Interviewer: The target is a pyrin domain-containing protein from Aquarana catesbeiana: MATSSSSQGSASGVLGKVPQTPGDLIIYSLEDLKGSDFKRFRNKLSDFSYGDKRPIPQGRLENADWITTKDLLIVTYGEEGALDVTIHVLTLISLMGPANDLQERRAQHGELSSITTIS

The starting binder is a nanobody, numbered sequentially rather than by an antibody scheme: QVQLQESGGGLVQAGGSLRLSCAASGSVSGINAMGWYRQAPGKQRELVAHSLTERSIAYADSVKGRFTISRDNAKNTVYLQMNSLKPEDTAVYYCNAIIFLRGGGADEYWGQGTQVTVSS

Predicted starting complex, target first:
């Protein structure tokens, strides 16, 4: 993507941009959902597990805002698990656009991180 | 472009077990998620189990502890191990696969279904 982009070449200066954290990526995806879609997200989230980790109890999610929901995801599943589960839930509630957007941003985040570490 | 073929369905007594398989063929290099849905006569199709990765898995409440989904990514195959089967599990079981598209959105693919009948 020409995202390589905003400072490269201007484009080579893109390497100076700090990648967004997994929590920031999750919040960005959730805050744009309509209220009804966010409620569906939270309800569906209680069906999920990641590895050996148990689902977030539905009582913890019932009235959570997107910041609290992001915190619960990360505390429960870790940063990579939180991203996986968020993408998966969005997919299963038929929000394929938002799911794919998060997957693409995650991939860009991973590419920038691997410049500094082997992934 | 992707074809899904289910197998392993059949007739089984309550308390028994079955293992369903779904093999994907065609343009399979991009399948992001696979899973199982079911539809009983007169009811809406419902999620049974779904896997985005080997670790990110969803189960319907009615099957938790009894059914286990697994994937073999090298074979582009998803499995559903069904234990402690009940008459309420009688349905046509459908395989599902999802491919995220560059530029947004996703393609969704469905198998033709395999019948599972659980007799009391």
């Amino acid at each position: 993507m020409a995202t390589s982009s905003s400072s490269q070449g201007s484009a080579s200066g893109v390497l100076g941009k700090v990648p967004q954290t997994p929590g920031d990526l999750i919040i960005y995806s959730l805050e744009d959902l309509k209220g009804s879609d966010f409620k569906r997200f939270r309800n569906k989230l209680s069906d999920f597990s990641y590895g050996d980790k148990r689902p977030i109890p539905q009582g913890r999610l019932e009235n959570a805002d997107w910041i609290t929901t992001k915190d619960l995801l990360i505390v429960t599943y870790g940063e990579e698990g939180a991203l996986d589960v968020t993408i998966h839930v969005l997919t299963l509630i038929s929000l394929m656009g938002p799911a794919n957007d998060l997957q693409e941003r995650r991939a860009q985040h991973g590419e920038l991180s691997s410049i500094t570490t082997i992934s | 472009q992707v074809q899904l073929q289910e197998s392993g369905g059949g007739l089984v007594q309550a308390g028994g077990s079955l293992r369903l398989s779904c093999a994907a063929s065609g343009s399979v290099s991009g399948i992001n998620a696979m899973g199982w849905y079911r539809q009983a006569p007169g009811k809406q199709r419902e999620l049974v189990a779904h896997s985005l990765t080997e670790r990110s898995i969803a189960y319907a409440d009615s099957v938790k502890g009894r059914f286990t989904i697994s994937r073999d990514n090298a074979k582009n195959t998803v499995y559903l191990q069904m234990n402690s089967l009940k008459p309420e599990d009688t349905a046509v079981y459908y395989c599902n696969a999802i491919i995220f598209l560059r530029g947004g959105g996703a393609d969704e693919y469905w198998g033709q279904g395999t019948q599972v009948t659980v007799s009391s």

Where do they meet?

Designer: Binder CDR2 runs along the target strand around F48 to Y50 and touches the helix bearing D84, I87 and H88. CDR3 covers target T91 and the stretch from M96 to E104. All structures and outcomes here are computed, and none comes from an experiment. Each design is compared with the reference, the best so far, initially this nanobody.

Interviewer: Binder A106, in CDR3, rests against target M96. What does A106S do?

Designer: It is predicted to bind much more weakly. Serine only grazes target M96 and N100, and its hydroxyl probably suits the greasy methionine less well than a plain methyl does.

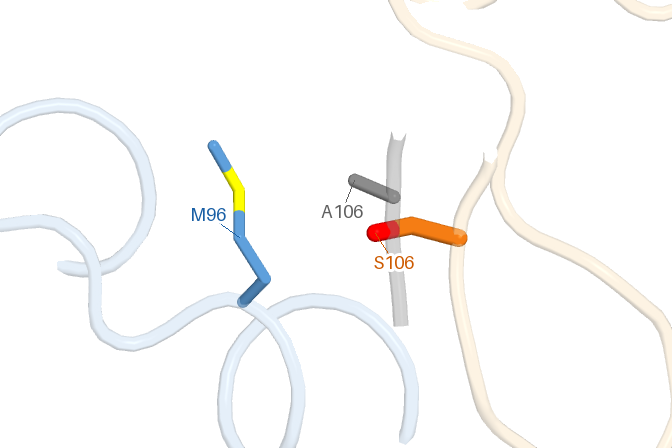
A106S beside target M96, with the old side chain gray, the new one orange and target residues blue, as in all close-ups. In every panel, a dashed line is a polar contact in that particular model; the text counts only contacts that most of the models share.

Interviewer: In CDR2, S56 lies against target Y50 and hydrogen-bonds to target H88 through backbone and side chain. What about S56T?

Designer: That is expected to reduce affinity. Threonine contacts target Y50, D84 and H88, but the hydrogen bonds disappear. Its extra methyl may spoil the geometry they need.

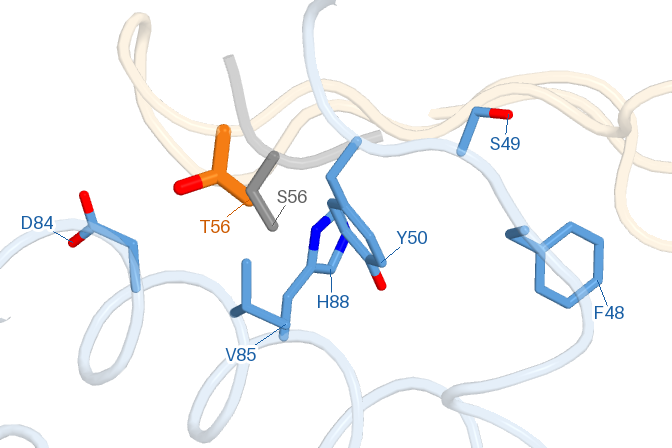
S56T among target Y50, D84 and H88.

Interviewer: A33 in CDR1 has no steady contact, and A58 in CDR2 sits on target F48. How does A33V/A58N fare?

Designer: The pair is predicted to be strongly deleterious. V33 brushes target T91, while N58 meets target F48 and L92. A polar amide may be unwelcome on that hydrophobic patch, though either substitution could be responsible.

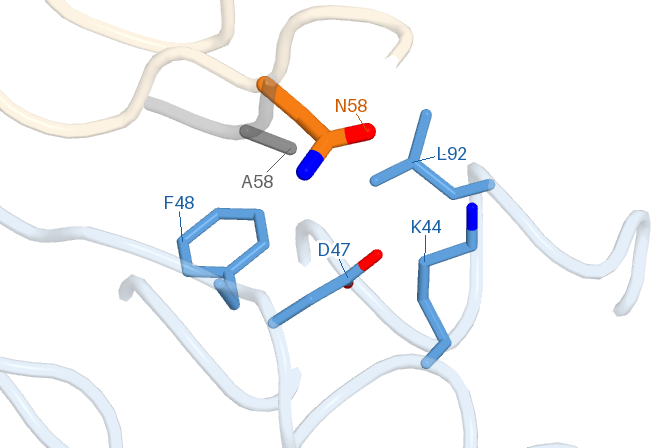
A58N near target F48 and L92.

Interviewer: F100 in CDR3 nestles among target I87, A99, N100 and Q103. And with F100R?

Designer: Predicted binding is far worse, and the nanobody cannot be placed with confidence. Presumably a flexible, charged side chain cannot stand in for the flat hydrophobic ring.

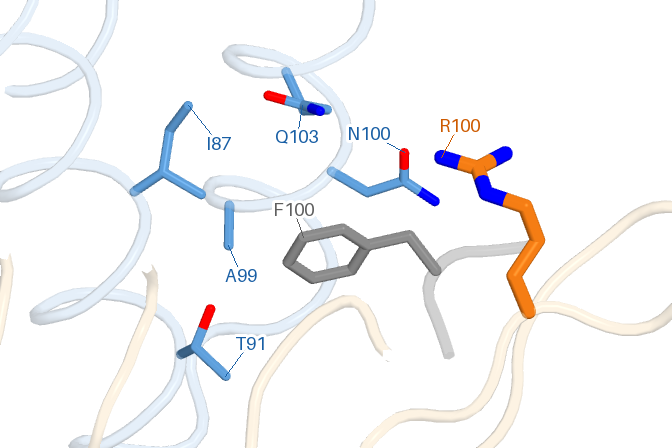
F100R overlaid on the reference pose, with target I87, A99, N100 and Q103.

Interviewer: L52 in CDR2 contacts target D84, I87 and H88, with a backbone hydrogen bond to H88. R102 in CDR3 grazes target E104. What comes of L52M/R102T?

Designer: It is predicted to bind more tightly and becomes the reference. M52 lies along target I87, H88 and T91, giving up the D84 contact and backbone bond, while T102 has no steady partner. Unbranched methionine may follow the helix surface better, but the pair's contributions cannot be separated.

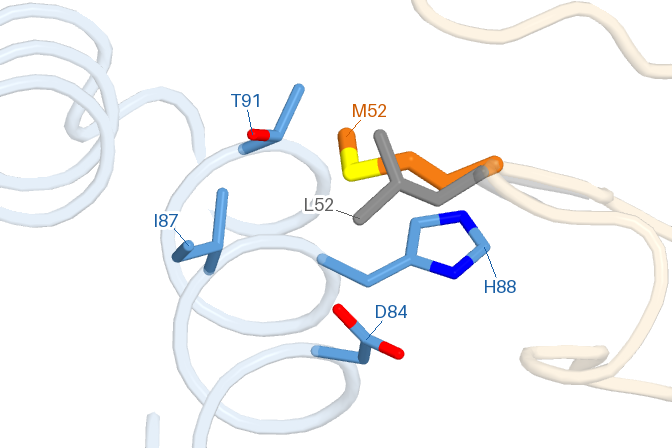
L52M beside target D84, I87, H88 and T91.

Interviewer: T53 in CDR2 lightly touches target Y50 and D84, and S56 still engages target Y50 and H88. What about T53S/S56G?

Designer: A large drop in affinity is expected. S53 skims target D84, and G56 keeps just its backbone bond to H88. Backbone hydrogen bonds from binder I57 to target S49 and binder Y59 to target D47 also vanish. Trimming these side chains may loosen the pairing between CDR2 and the target strand.

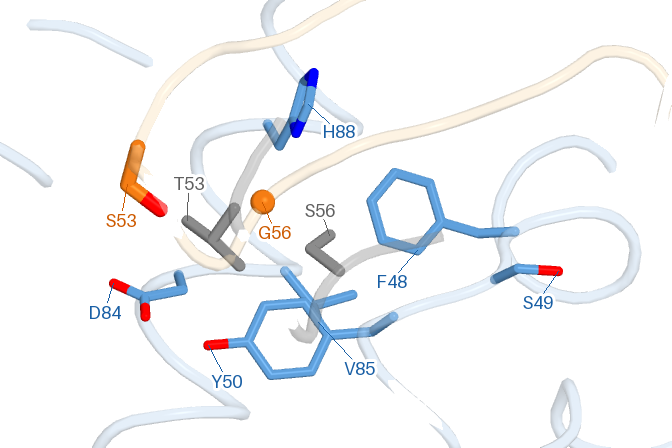
T53S/S56G with target S49, Y50, D84 and H88.

Interviewer: The backbone of G105, in CDR3, hydrogen-bonds to target N100. How does G105T do?

Designer: It is predicted to bind worse. Threonine loses that bond and only brushes target M96, G97 and N100. Binder L47 gains contact with target L92, but the I57 and Y59 backbone bonds break, suggesting that the added bulk shifts the whole nanobody.

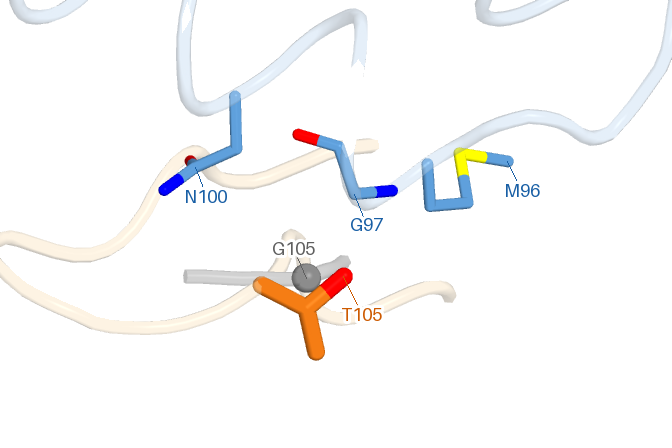
G105T near target M96, G97 and N100.

Interviewer: In the current reference, A58 touches target D47 and F48. What does A58E bring?

Designer: It is predicted to be severely deleterious, with no reliable pose. Glutamate would put negative charge beside target D47 and crowd F48. The earlier asparagine design also fits a preference for something small and nonpolar here.

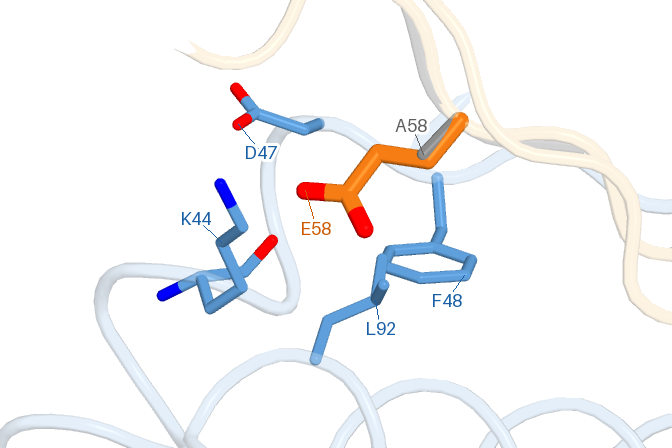
A58E overlaid on the reference pose, with target K44, D47, F48 and L92.

Interviewer: G104 in CDR3 makes glancing contact with target N100 and E104. And G104R?

Designer: The prediction is much weaker binding. Arginine forms no salt bridge with target E104 and merely grazes N100, while binder Y59 loses its backbone bond to target D47. The loop may need glycine's flexibility, though the local contacts explain little.

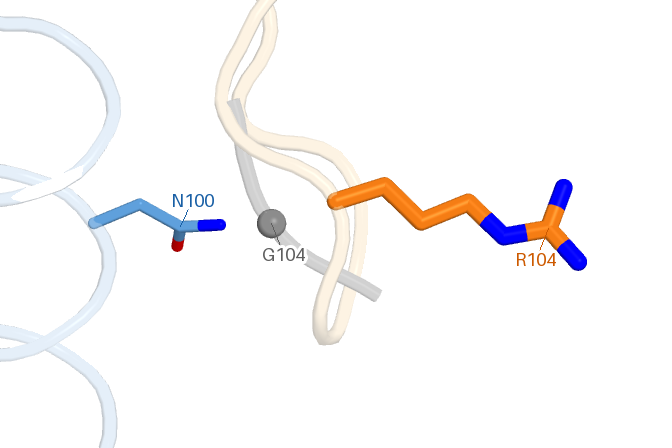
G104R beside target N100.

Interviewer: Back to T53, with its light touch on target Y50 and D84. What about T53Y?

Designer: This is expected to enhance affinity, so it joins M52 and T102 in the reference. Tyrosine lies against target D84 and I87 and hydrogen-bonds to Q103, and binder S56 now also presses against target H88. The ring probably covers surface that threonine cannot reach while delivering a hydroxyl to a polar partner.

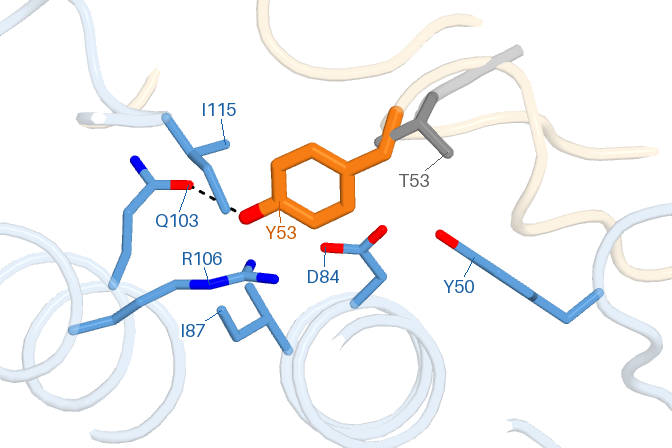
T53Y with target D84, I87 and Q103.

Interviewer: F100 still sits among target I87, A99, N100 and Q103. How does F100L compare?

Designer: It is predicted to bind far worse, without a trustworthy pose. Since leucine and arginine both fare poorly, hydrophobicity alone seems insufficient, and the ring's size and flatness probably matter.

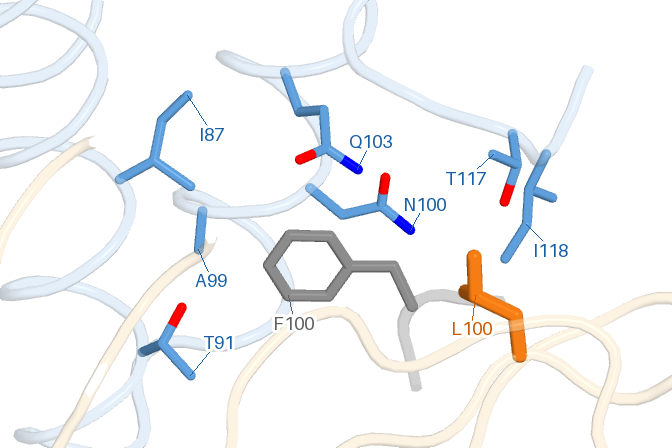
F100L overlaid on the reference pose, with target I87, A99, N100 and Q103.

Interviewer: V28 in CDR1 has no steady contact, while Y53 touches target D84, I87 and Q103. What does V28T/Y53N do?

Designer: Weaker binding is predicted. T28 also stays clear of the target. N53 hydrogen-bonds to target D84 but loses I87 and Q103, so the missing ring is the likelier cause, although the pair leaves that unproven.

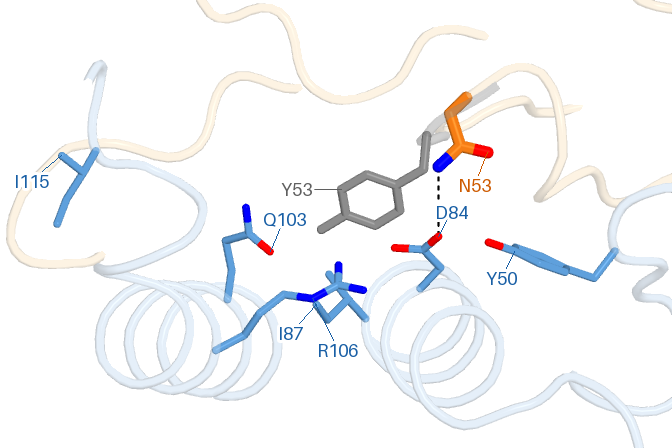
Y53N near target D84, I87 and Q103.

Interviewer: S56 now rests on target Y50 and H88 and hydrogen-bonds to the histidine. What about S56A?

Designer: It is expected to reduce affinity sharply, and no dependable pose emerges. Only the hydroxyl is removed, which points to its bond with target H88 as an anchor.

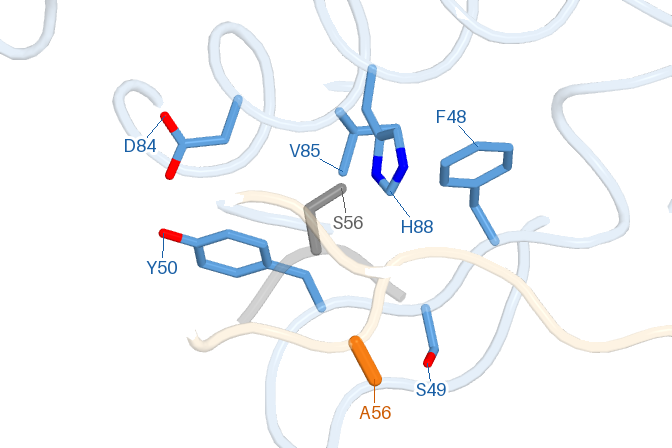
S56A overlaid on the reference pose, with target Y50, D84 and H88.

Interviewer: M52 lies along target I87, H88 and T91, and G103 in CDR3 skims target E104. How about M52V/G103R?

Designer: Together they are predicted to be highly deleterious, leaving the binder's placement uncertain. Valine may be too short to span the helix surface, or arginine may disturb the glycine-rich loop.

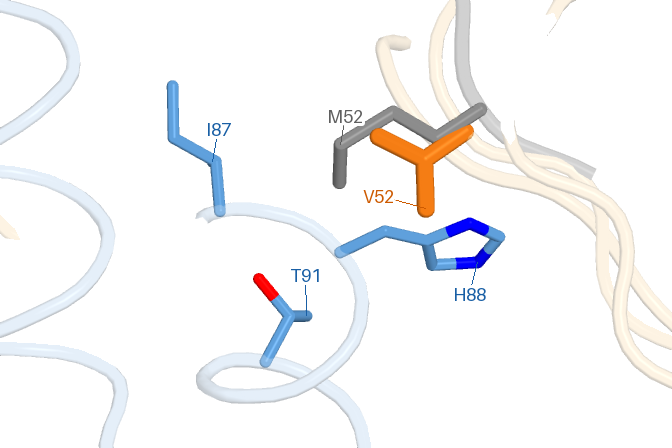
M52V overlaid on the reference pose, with target I87, H88 and T91.

Interviewer: Y53 contacts target D84, I87 and Q103, and the I57 backbone pairs with target S49. What happens with Y53R/I57N?

Designer: That design is predicted to bind worse. R53 forms a salt bridge with target D84 and hydrogen-bonds to Q103, but it loses I87 and approaches the positive target R106. N57 keeps the backbone pairing. Repulsion and lost packing may outweigh the salt bridge, though N57 could contribute too.

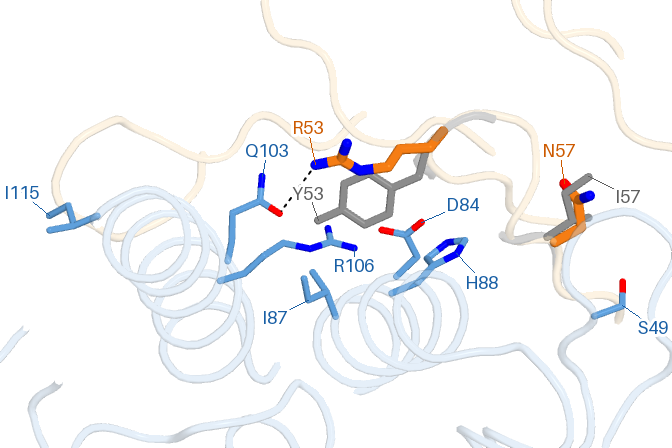
Y53R/I57N with target S49, D84, Q103 and R106.

Interviewer: S56 engages target Y50 and H88, while T102 has no steady partner. What about S56A/T102R?

Designer: Affinity is expected to fall steeply. A56 touches target Y50 and D84 and keeps its backbone bond to H88, but the side-chain bond is gone. R102 finds no steady contact. Given the result for S56A alone, the missing hydroxyl is probably explanation enough.

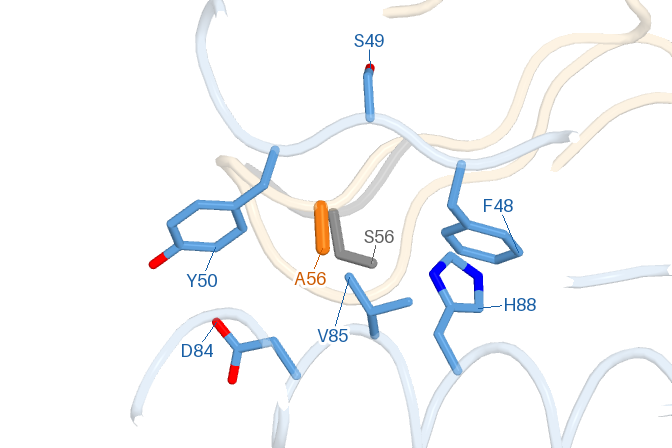
S56A among target Y50, D84 and H88.

Interviewer: M52 contacts target I87, H88 and T91, and A106 rests on target M96. How does M52L/A106G fare?

Designer: It is predicted to bind much more weakly, with no convincing pose. Leucine does allow a pose in the starting design, so suspicion falls on losing the alanine methyl against M96, in line with A106S. Reverting position 52 may also cost something.

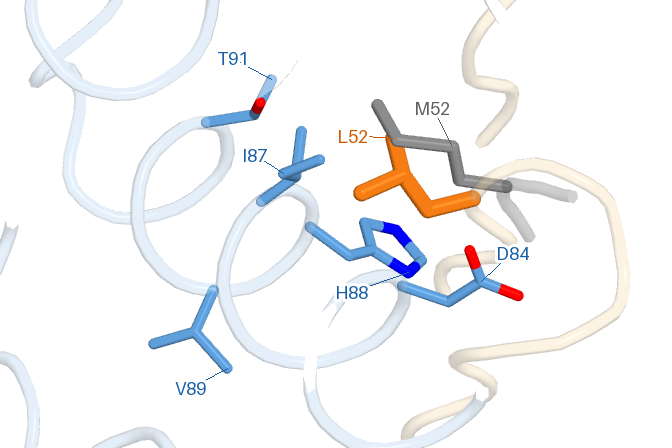
M52L overlaid on the reference pose, with target D84, I87, H88 and T91.

Interviewer: Which design is best overall?

Designer: The one carrying L52M/T53Y/R102T, which has a confidently modelled interface and is predicted to bind far better than the start: QVQLQESGGGLVQAGGSLRLSCAASGSVSGINAMGWYRQAPGKQRELVAHSMYERSIAYADSVKGRFTISRDNAKNTVYLQMNSLKPEDTAVYYCNAIIFLTGGGADEYWGQGTQVTVSS

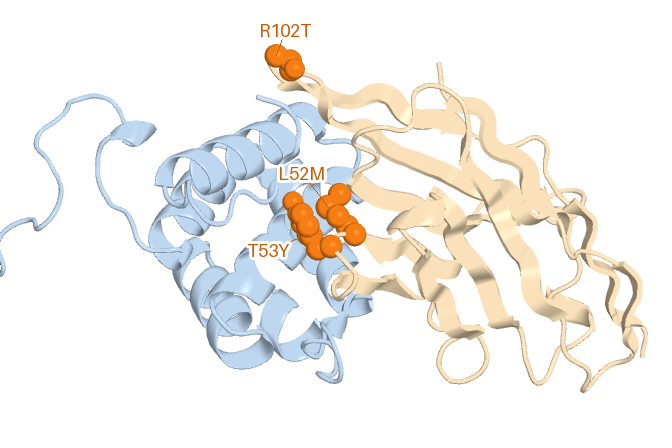
The final complex, with the target pale blue, the binder pale orange and the side chains that differ from the start as orange spheres.

Interviewer: What does this target want from a binder?

Designer: The predictions favor a CDR2 whose backbone pairs with the target strand, binder R55, I57 and Y59 meeting target G51, S49 and D47. Target H88 takes hydrogen bonds from binder H50 and S56, and serine is preferred at 56 over both threonine and alanine. Along that helix, the favored design has flexible, hydrophobic methionine at 52 and tyrosine at 53, covering target I87 and reaching Q103.

In CDR3, they favor phenylalanine at 100 and glycine at 104 and 105, with I98 and a small nonpolar A106 against target M96, and the L101 and G105 backbones bonded to target N100. They disfavor extra bulk in that glycine stretch, a polar group at 106, and negative charge at 58 beside target D47. Arginine near the target's acidic residues is no shortcut, since even a salt bridge can come with weaker predicted binding.